# Mutating a minibinder against a polymerase nucleotidyl transferase domain

The target is a polymerase nucleotidyl transferase domain-containing protein from Actinomycetota.

Target sequence: MRSWLPGGDNGDVTVDLRDSRIAEVCRRYGVAELSVFGSVARGDDTDSSDVDLLYVLAPDSKLGFEIVDLRDELEKIVGRHVDLVPKSRLKWVIRDRVLAEARVLYAA

Starting binder sequence: NRRRRRRRRRRLLRRLEKYVEKLSDKDLEKFRRLFSYARRQAKFFDFQDEKEVEEFREEFRELFKSAGFKVPEEELREMAELLIEVVIVENQ

This is the structural model for those sequences.
């Protein structure tokens, strides 16, 4: 398992996306994959930018209201507003762009 | 125009407030979390596309049902329509 590292040696860590708590939360909620996309993934976000996260649930996992709890827990870890988007929700128009820029944060 | 948009938004908010006033304190907190989540998810939908409007309605309905709210289907549908209208107004 890779040890936690700050986001780059330039000392500018606006979002800690390598926090082991993210993996633990994903396991509890049955998330098979979590990726960051959008401005944070491109490295052009500001302190007020939302953190856009793309997720895939494990095949036998279901989330109803628990998706709201998952979002809230991730926000506590990240310290910023989080938008959770299921990968199946991606529109065909932007799908290729989002998948090209996405960086995997957790994979079961 | 701006005056018409404000009047429509104000009317939509009053209807939502009437529903919220009927909730217990516990259900109100759960409602606020659900509504906030649904409002933020709405930005990933294209509400000019009728198919996506229907998808949002269904996802909104399932979200509230899974949370245990016993709300008539008509009211869930109306709440989703109100939220869609609010998001459309906010994006203009």

Every structure and binding outcome described here is a computational prediction, not a measurement.

## Round 1: Glu55Gln/Leu63Trp

Glu55Gln/Leu63Trp, in the binder's third helix, scores below the starting design, which remains the reference. Glu55 has no lasting contact with the target, while Leu63 just grazes target Gly64, Phe65 and Ile67. The mutant cannot be placed reliably on the target. A bulky indole may crowd this patch, although its effect cannot be separated from that of Gln55.

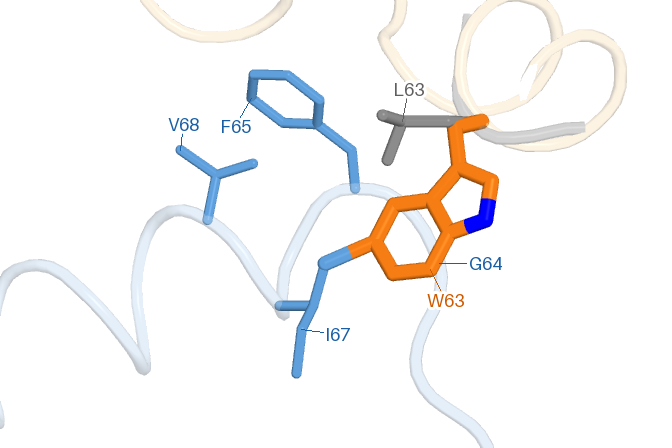
Leu63Trp, with the old side chain in gray, the new one in orange, and target Gly64, Phe65, Ile67 and Val68 in blue. These views use one predicted model apiece and draw its polar contacts as dashes; the text goes by what most predictions agree on, which may be fewer bonds.

## Round 2: Arg40Ile/Phe45Asp

Computed binding goes down sharply with Arg40Ile/Phe45Asp. In the reference, Arg40 of helix 2 forms salt bridges with target Glu75 and Asp83 and a hydrogen bond to the Val82 backbone, none of which an isoleucine side chain can make. Phe45, in the following loop, rests against target Arg89. Aspartate could in principle pair with that arginine, but it gives up the aromatic surface, and no dependable binding mode emerges.

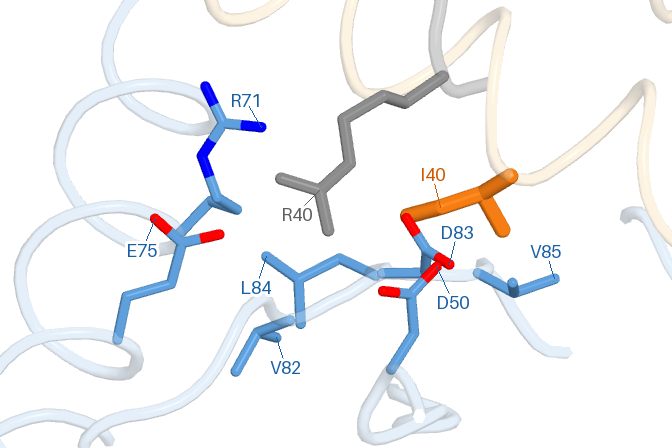
Arg40Ile, overlaid on the reference pose, near target Arg71, Glu75, Val82 and Asp83.

## Round 3: Leu34Tyr/Glu59Tyr

Leu34Tyr/Glu59Tyr is predicted to weaken binding greatly. Leu34 in helix 2 lies against target Phe65, and Glu59 in helix 3 forms a salt bridge with target Arg89. The mutant's position is uncertain, so the cause must be inferred: one tyrosine may fit poorly beside Phe65, while the other removes a complementary charge.

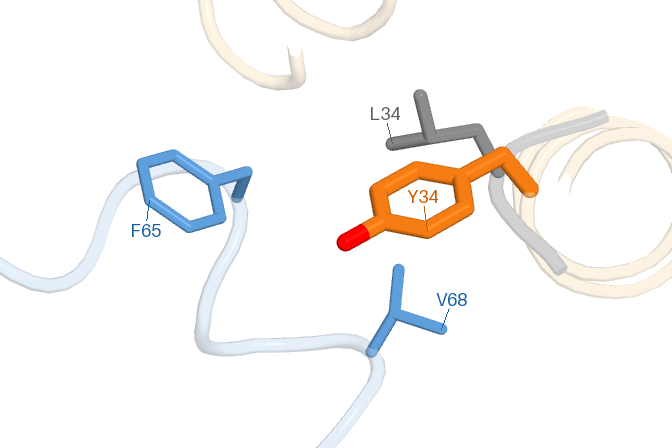
Leu34Tyr beside target Phe65 and Val68.

## Round 4: Arg11Glu/Leu28Phe

Arg11Glu/Leu28Phe scores above the starting design and becomes the reference. Neither position 11 in helix 1 nor position 28 in helix 2 touches the target consistently, before or after, so contacts do not explain the gain. Glutamate might ease repulsion in the arginine-rich first helix, or phenylalanine might improve the binder's own packing.

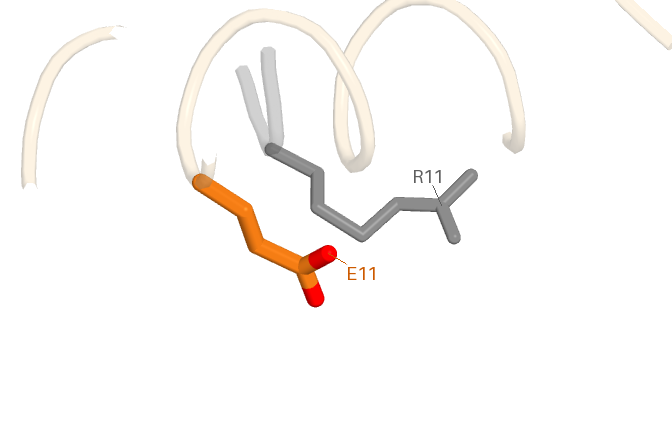
Arg11Glu, with no target residue near enough to draw.

## Round 5: Arg40Lys/Glu59Tyr

By the score, Arg40Lys/Glu59Tyr is far inferior to the new reference. There, Arg40 pairs with target Asp50, Glu75 and Asp83 and hydrogen-bonds to His81. Lysine keeps the charge but lacks the broad guanidinium group that can serve several partners at once. Tyr59 again removes the acid that pairs with target Arg89, so either mutation could explain why the complex is poorly defined.

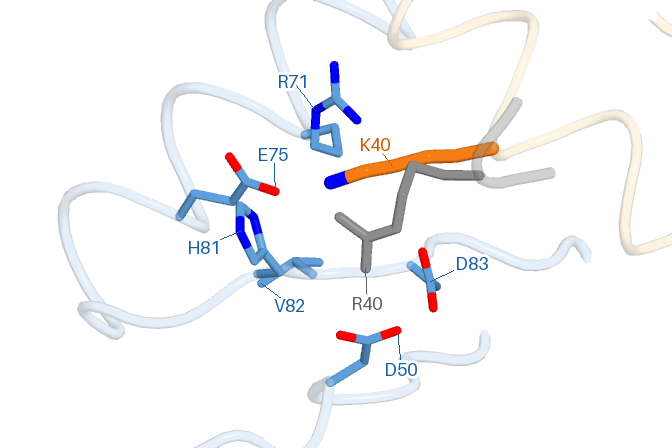
Arg40Lys, superimposed on the reference pose, among target Asp50, Glu75, His81 and Asp83.

## Round 6: Arg33Gly/Phe44Gly

With Arg33Gly/Phe44Gly, computed binding falls steeply. Arg33 in helix 2 lies against target Val68 and forms salt bridges with Asp69 and Asp72, while loop residue Phe44 covers target Asp83 and Val85. Glycine removes both side chains and loosens the backbone, which plausibly accounts for the lack of a convincing docked structure.

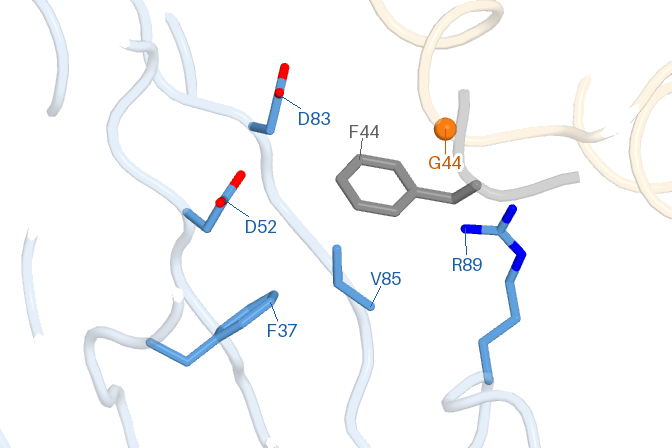
Phe44Gly facing target Phe37, Asp83 and Val85.

## Round 7: Leu34His/Ser66Pro

Leu34His/Ser66Pro scores far below the reference. Both original residues engage the same part of the target: Leu34 touches Phe65, while Ser66 in helix 3 sits against Gly64 and hydrogen-bonds to the Phe65 backbone. Histidine is more polar than leucine, and proline lacks a hydroxyl and tends to disrupt helices. Either may contribute to the mutant's uncertain placement.

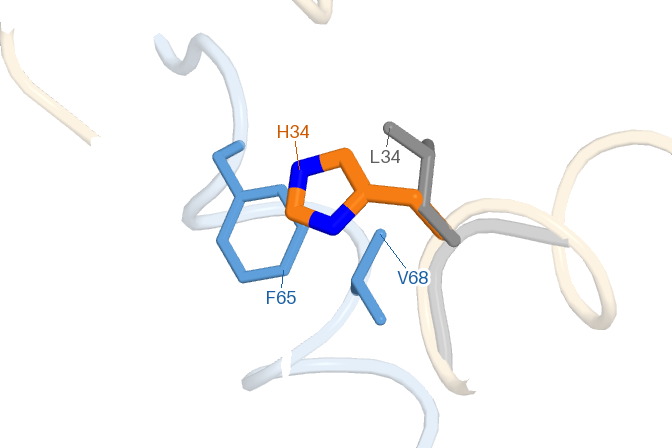
Leu34His, laid onto the reference pose, next to target Phe65 and Val68.

## Round 8: Arg40His/Ala67Phe

Arg40His/Ala67Phe is predicted to weaken binding severely. Histidine is shorter than arginine and mostly neutral, so it is unlikely to keep the salt bridges to target Asp50, Glu75 and Asp83. Binder Ala67 in helix 3 sits against target Phe65, where an added ring may not fit. The modelled complex is too unreliable to distinguish these explanations.

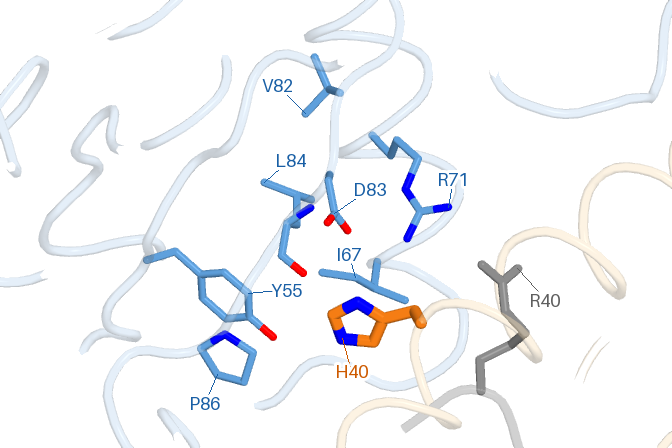
Arg40His with target Ile67, Arg71, Val82, Asp83 and Leu84.

## Round 9: Arg33Ile/Phe44Ile

Arg33Ile/Phe44Ile sends computed binding down by a wide margin. Isoleucine offers more nonpolar surface than the glycines of round 6, yet the binder again finds no well-defined position. This suggests that generic bulk cannot replace the charge of Arg33 at target Asp69 and Asp72, the ring of Phe44 over target Asp83 and Val85, or both.

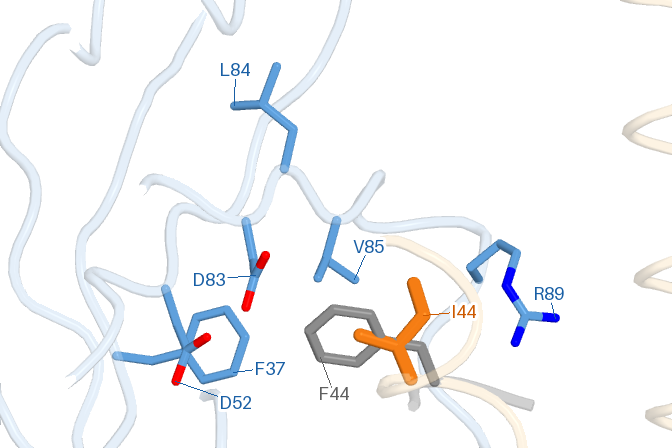
Phe44Ile near target Phe37, Asp83, Leu84 and Val85.

## Round 10: Arg9Tyr/Glu50Pro

Computed binding is essentially unchanged by Arg9Tyr/Glu50Pro, and the reference is kept. Position 9 in helix 1 and position 50 in helix 3 make no persistent target contact in either design, which is consistent with their tolerating such different side chains.

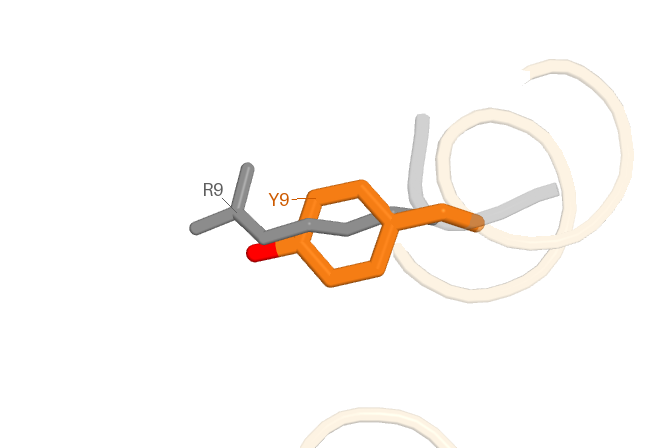
Arg9Tyr, with no target residue within drawing range.

## Round 11: Ser36Asp/Phe45Trp

Ser36Asp/Phe45Trp is predicted to strengthen binding greatly, and both mutations join the reference. Ser36 in helix 2 only brushes target Arg71, whereas Asp36 forms a salt bridge with it. The acid may also offset repulsion between that arginine and binder Arg40, which now packs against it and gives up its bridge to target Asp83.

In the loop, Trp45 keeps the contact that Phe45 makes with target Arg89, and its larger, electron-rich ring may be a better cation–π partner. Both explanations are reasonable, but neither mutation is tested alone.

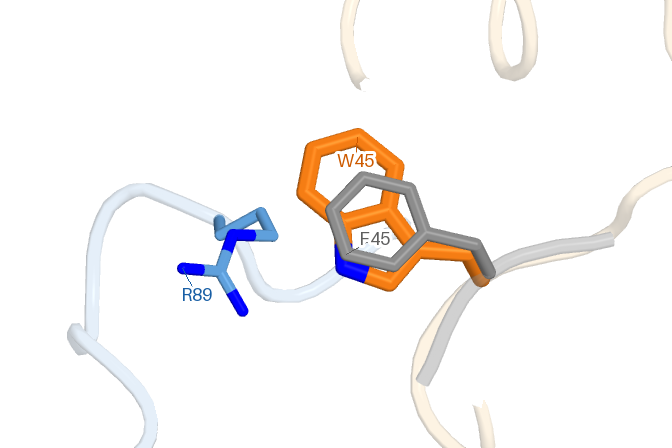
Phe45Trp beside target Arg89.

## Round 12: Gln41Leu/Glu55Tyr

Gln41Leu/Glu55Tyr scores far below the updated reference. Gln41 in helix 2 hydrogen-bonds to target Arg89 and the Leu84 backbone, whereas leucine merely touches Val85. Glu55, which by now forms a salt bridge with target Lys91, gives way to a tyrosine that only leans on it.

Elsewhere, binder Trp45 loses target Arg89, and binder Ser66 loses target Gly64 and Phe65. New contacts, from binder Tyr37 to the target Leu84 backbone and from binder Phe44 to target Asp52 and Trp92, apparently do not compensate.

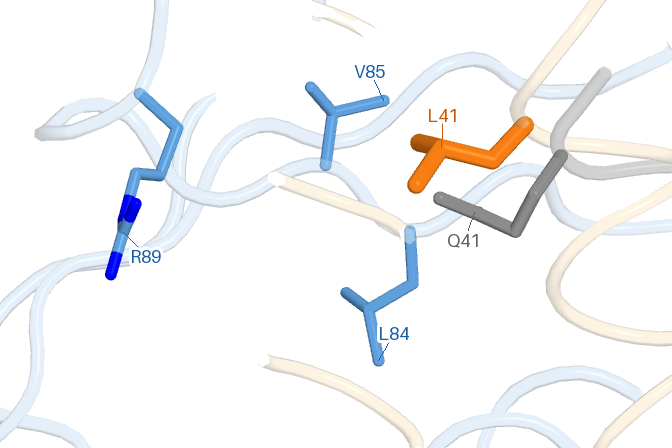
Gln41Leu alongside target Leu84, Val85 and Arg89.

## Round 13: Lys43Arg/Leu63Phe

Lys43Arg/Leu63Phe is inferior to the reference by the score. Loop residue Lys43 pairs with target Asp50, Asp52 and Asp83, but arginine loses the bridge to Asp50 and the packing against Asp83. Phe63 keeps target Gly64 and reaches Ile67, while binder Ser66 slips away from Gly64. Lysine may fit the acidic cluster better, or extra bulk at position 63 may be unwelcome, as round 1 also hints.

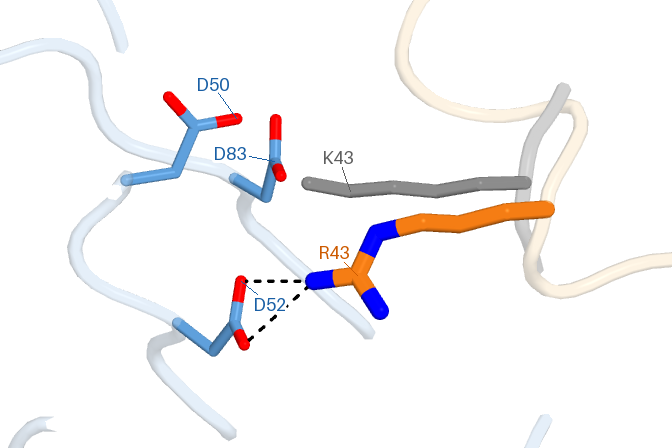
Lys43Arg among target Asp50, Asp52 and Asp83.

## Round 14: Arg33Lys/Leu63Pro

Computed binding drops heavily with Arg33Lys/Leu63Pro. Lys33 retains target Val68 and Asp72 but loses the salt bridge to Asp69. Pro63 still touches target Gly64, though it may distort helix 3, where Ser66 loses its own Gly64 contact. Binder Tyr37 and Arg40 also stop packing against target Arg71, and the bonds Arg40 gains to target Val82 and Asp83 seem insufficient in exchange.

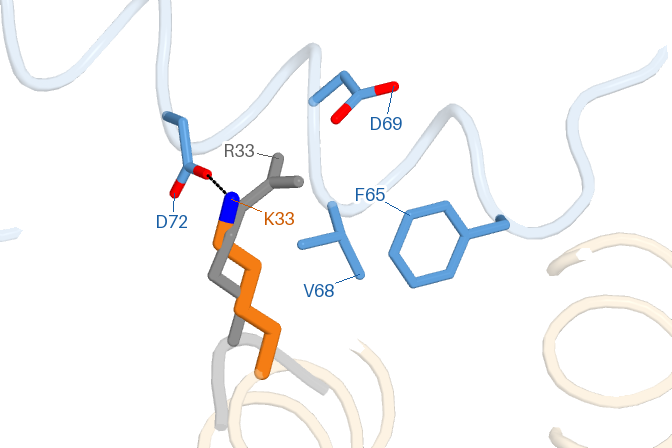
Arg33Lys opposite target Phe65, Val68, Asp69 and Asp72.

## Round 15: Lys30Ile/Ala67Ile

Lys30Ile/Ala67Ile is predicted to weaken binding substantially. The isoleucines, in helices 2 and 3, touch target Phe65 as their predecessors do. However, binder Leu34, Ser66 and Glu55 lose contacts with target Phe65, Gly64 and Lys91, respectively, even as Arg40 gains bonds to target Val82 and Asp83. Branched side chains around Phe65 may shift the binder instead of tightening its fit.

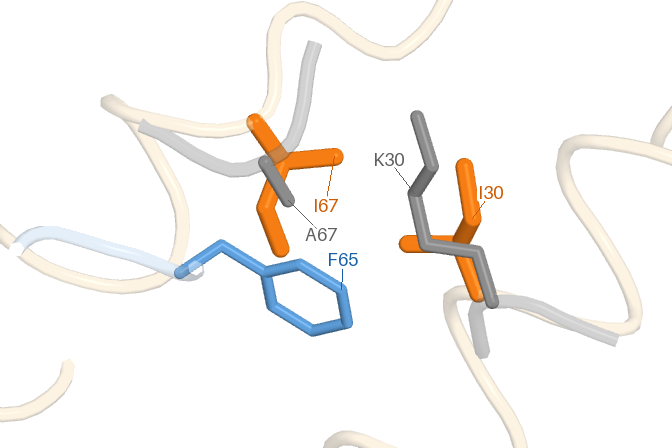
Lys30Ile/Ala67Ile around target Phe65.

## Round 16: Tyr37Glu/Phe44Arg

By the score, Tyr37Glu/Phe44Arg is far inferior to the reference. Binder Tyr37 in helix 2 spreads across target Ile67, Val68 and Arg71, and Phe44 lies on target Phe37, Asp83 and Val85. Each new charge has a potential partner nearby, yet no trustworthy complex is predicted. Charge pairing probably cannot replace aromatic packing at one or both sites.

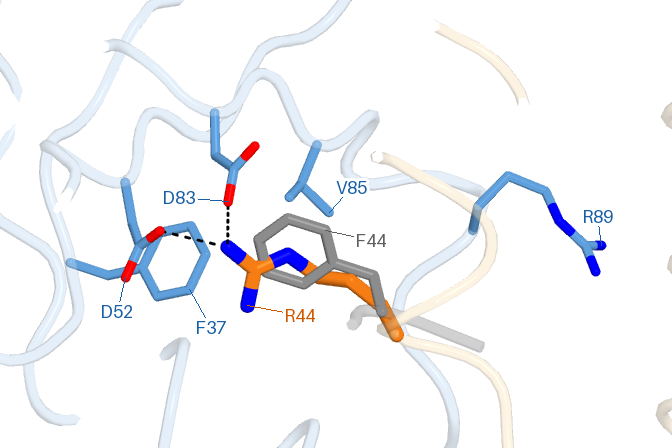
Phe44Arg near target Phe37, Asp52, Asp83 and Val85.

## Round 17: Arg40Glu/Gln41Ile

Arg40Glu/Gln41Ile scores far below the reference. Reversing the charge at position 40 could relieve repulsion from target Arg71, but it puts an acid where Arg40 pairs with target Glu75. Isoleucine cannot reproduce the hydrogen bonds from Gln41 to target Leu84 and Arg89. With the mutant's placement unresolved, both remain possible causes.

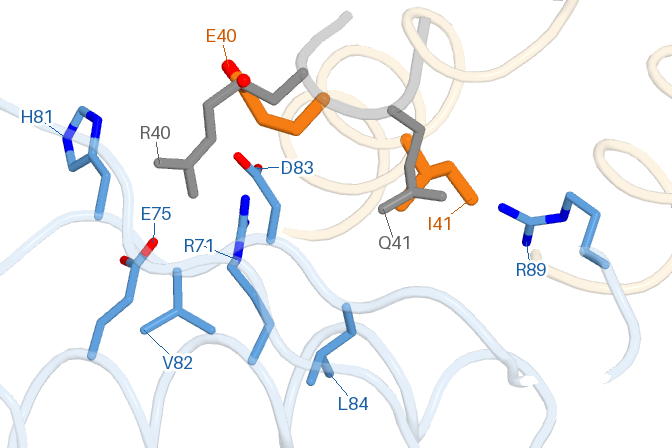
Arg40Glu/Gln41Ile, overlaid on the reference pose, with target Arg71, Glu75, His81, Leu84 and Arg89.

## The final design and what the target favors

The best design comes from round 11. It carries Arg11Glu/Leu28Phe/Ser36Asp/Phe45Trp, scores far above the start and has a confidently predicted interface.

Final binder sequence: NRRRRRRRRRELLRRLEKYVEKLSDKDFEKFRRLFDYARRQAKFWDFQDEKEVEEFREEFRELFKSAGFKVPEEELREMAELLIEVVIVENQ

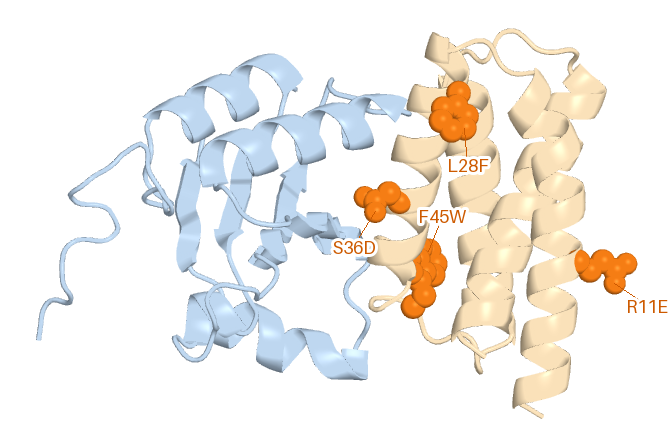
The final complex, with the target in pale blue, the binder in pale orange and the mutated side chains as orange spheres.

Because the mutations come in pairs, preferences at single positions are inferences. Along binder helix 2, the predictions favor matched charges: Arg33 for target Asp69 and Asp72, Asp36 for target Arg71, and Arg40 for target Glu75. Tyr37 supplies aromatic packing, and Gln41 offers an amide to the target backbone at Leu84.

In the binder's loop, they favor Lys43 at the target's aspartate cluster, Phe44 over target Phe37 and Val85, and Trp45 against target Arg89. In helix 3, Glu55 complements target Lys91. Around target Gly64 and Phe65, the preferred arrangement is the original fit of binder Lys30, Leu34 and Leu63 with the small Ser66 and Ala67.

The predictions disfavor added bulk or proline around that patch, loss of the interface's aromatic rings, and nonpolar replacements for its polar contacts. Even exchanges between lysine and arginine call for caution, since at this interface they appear only in designs expected to bind more weakly.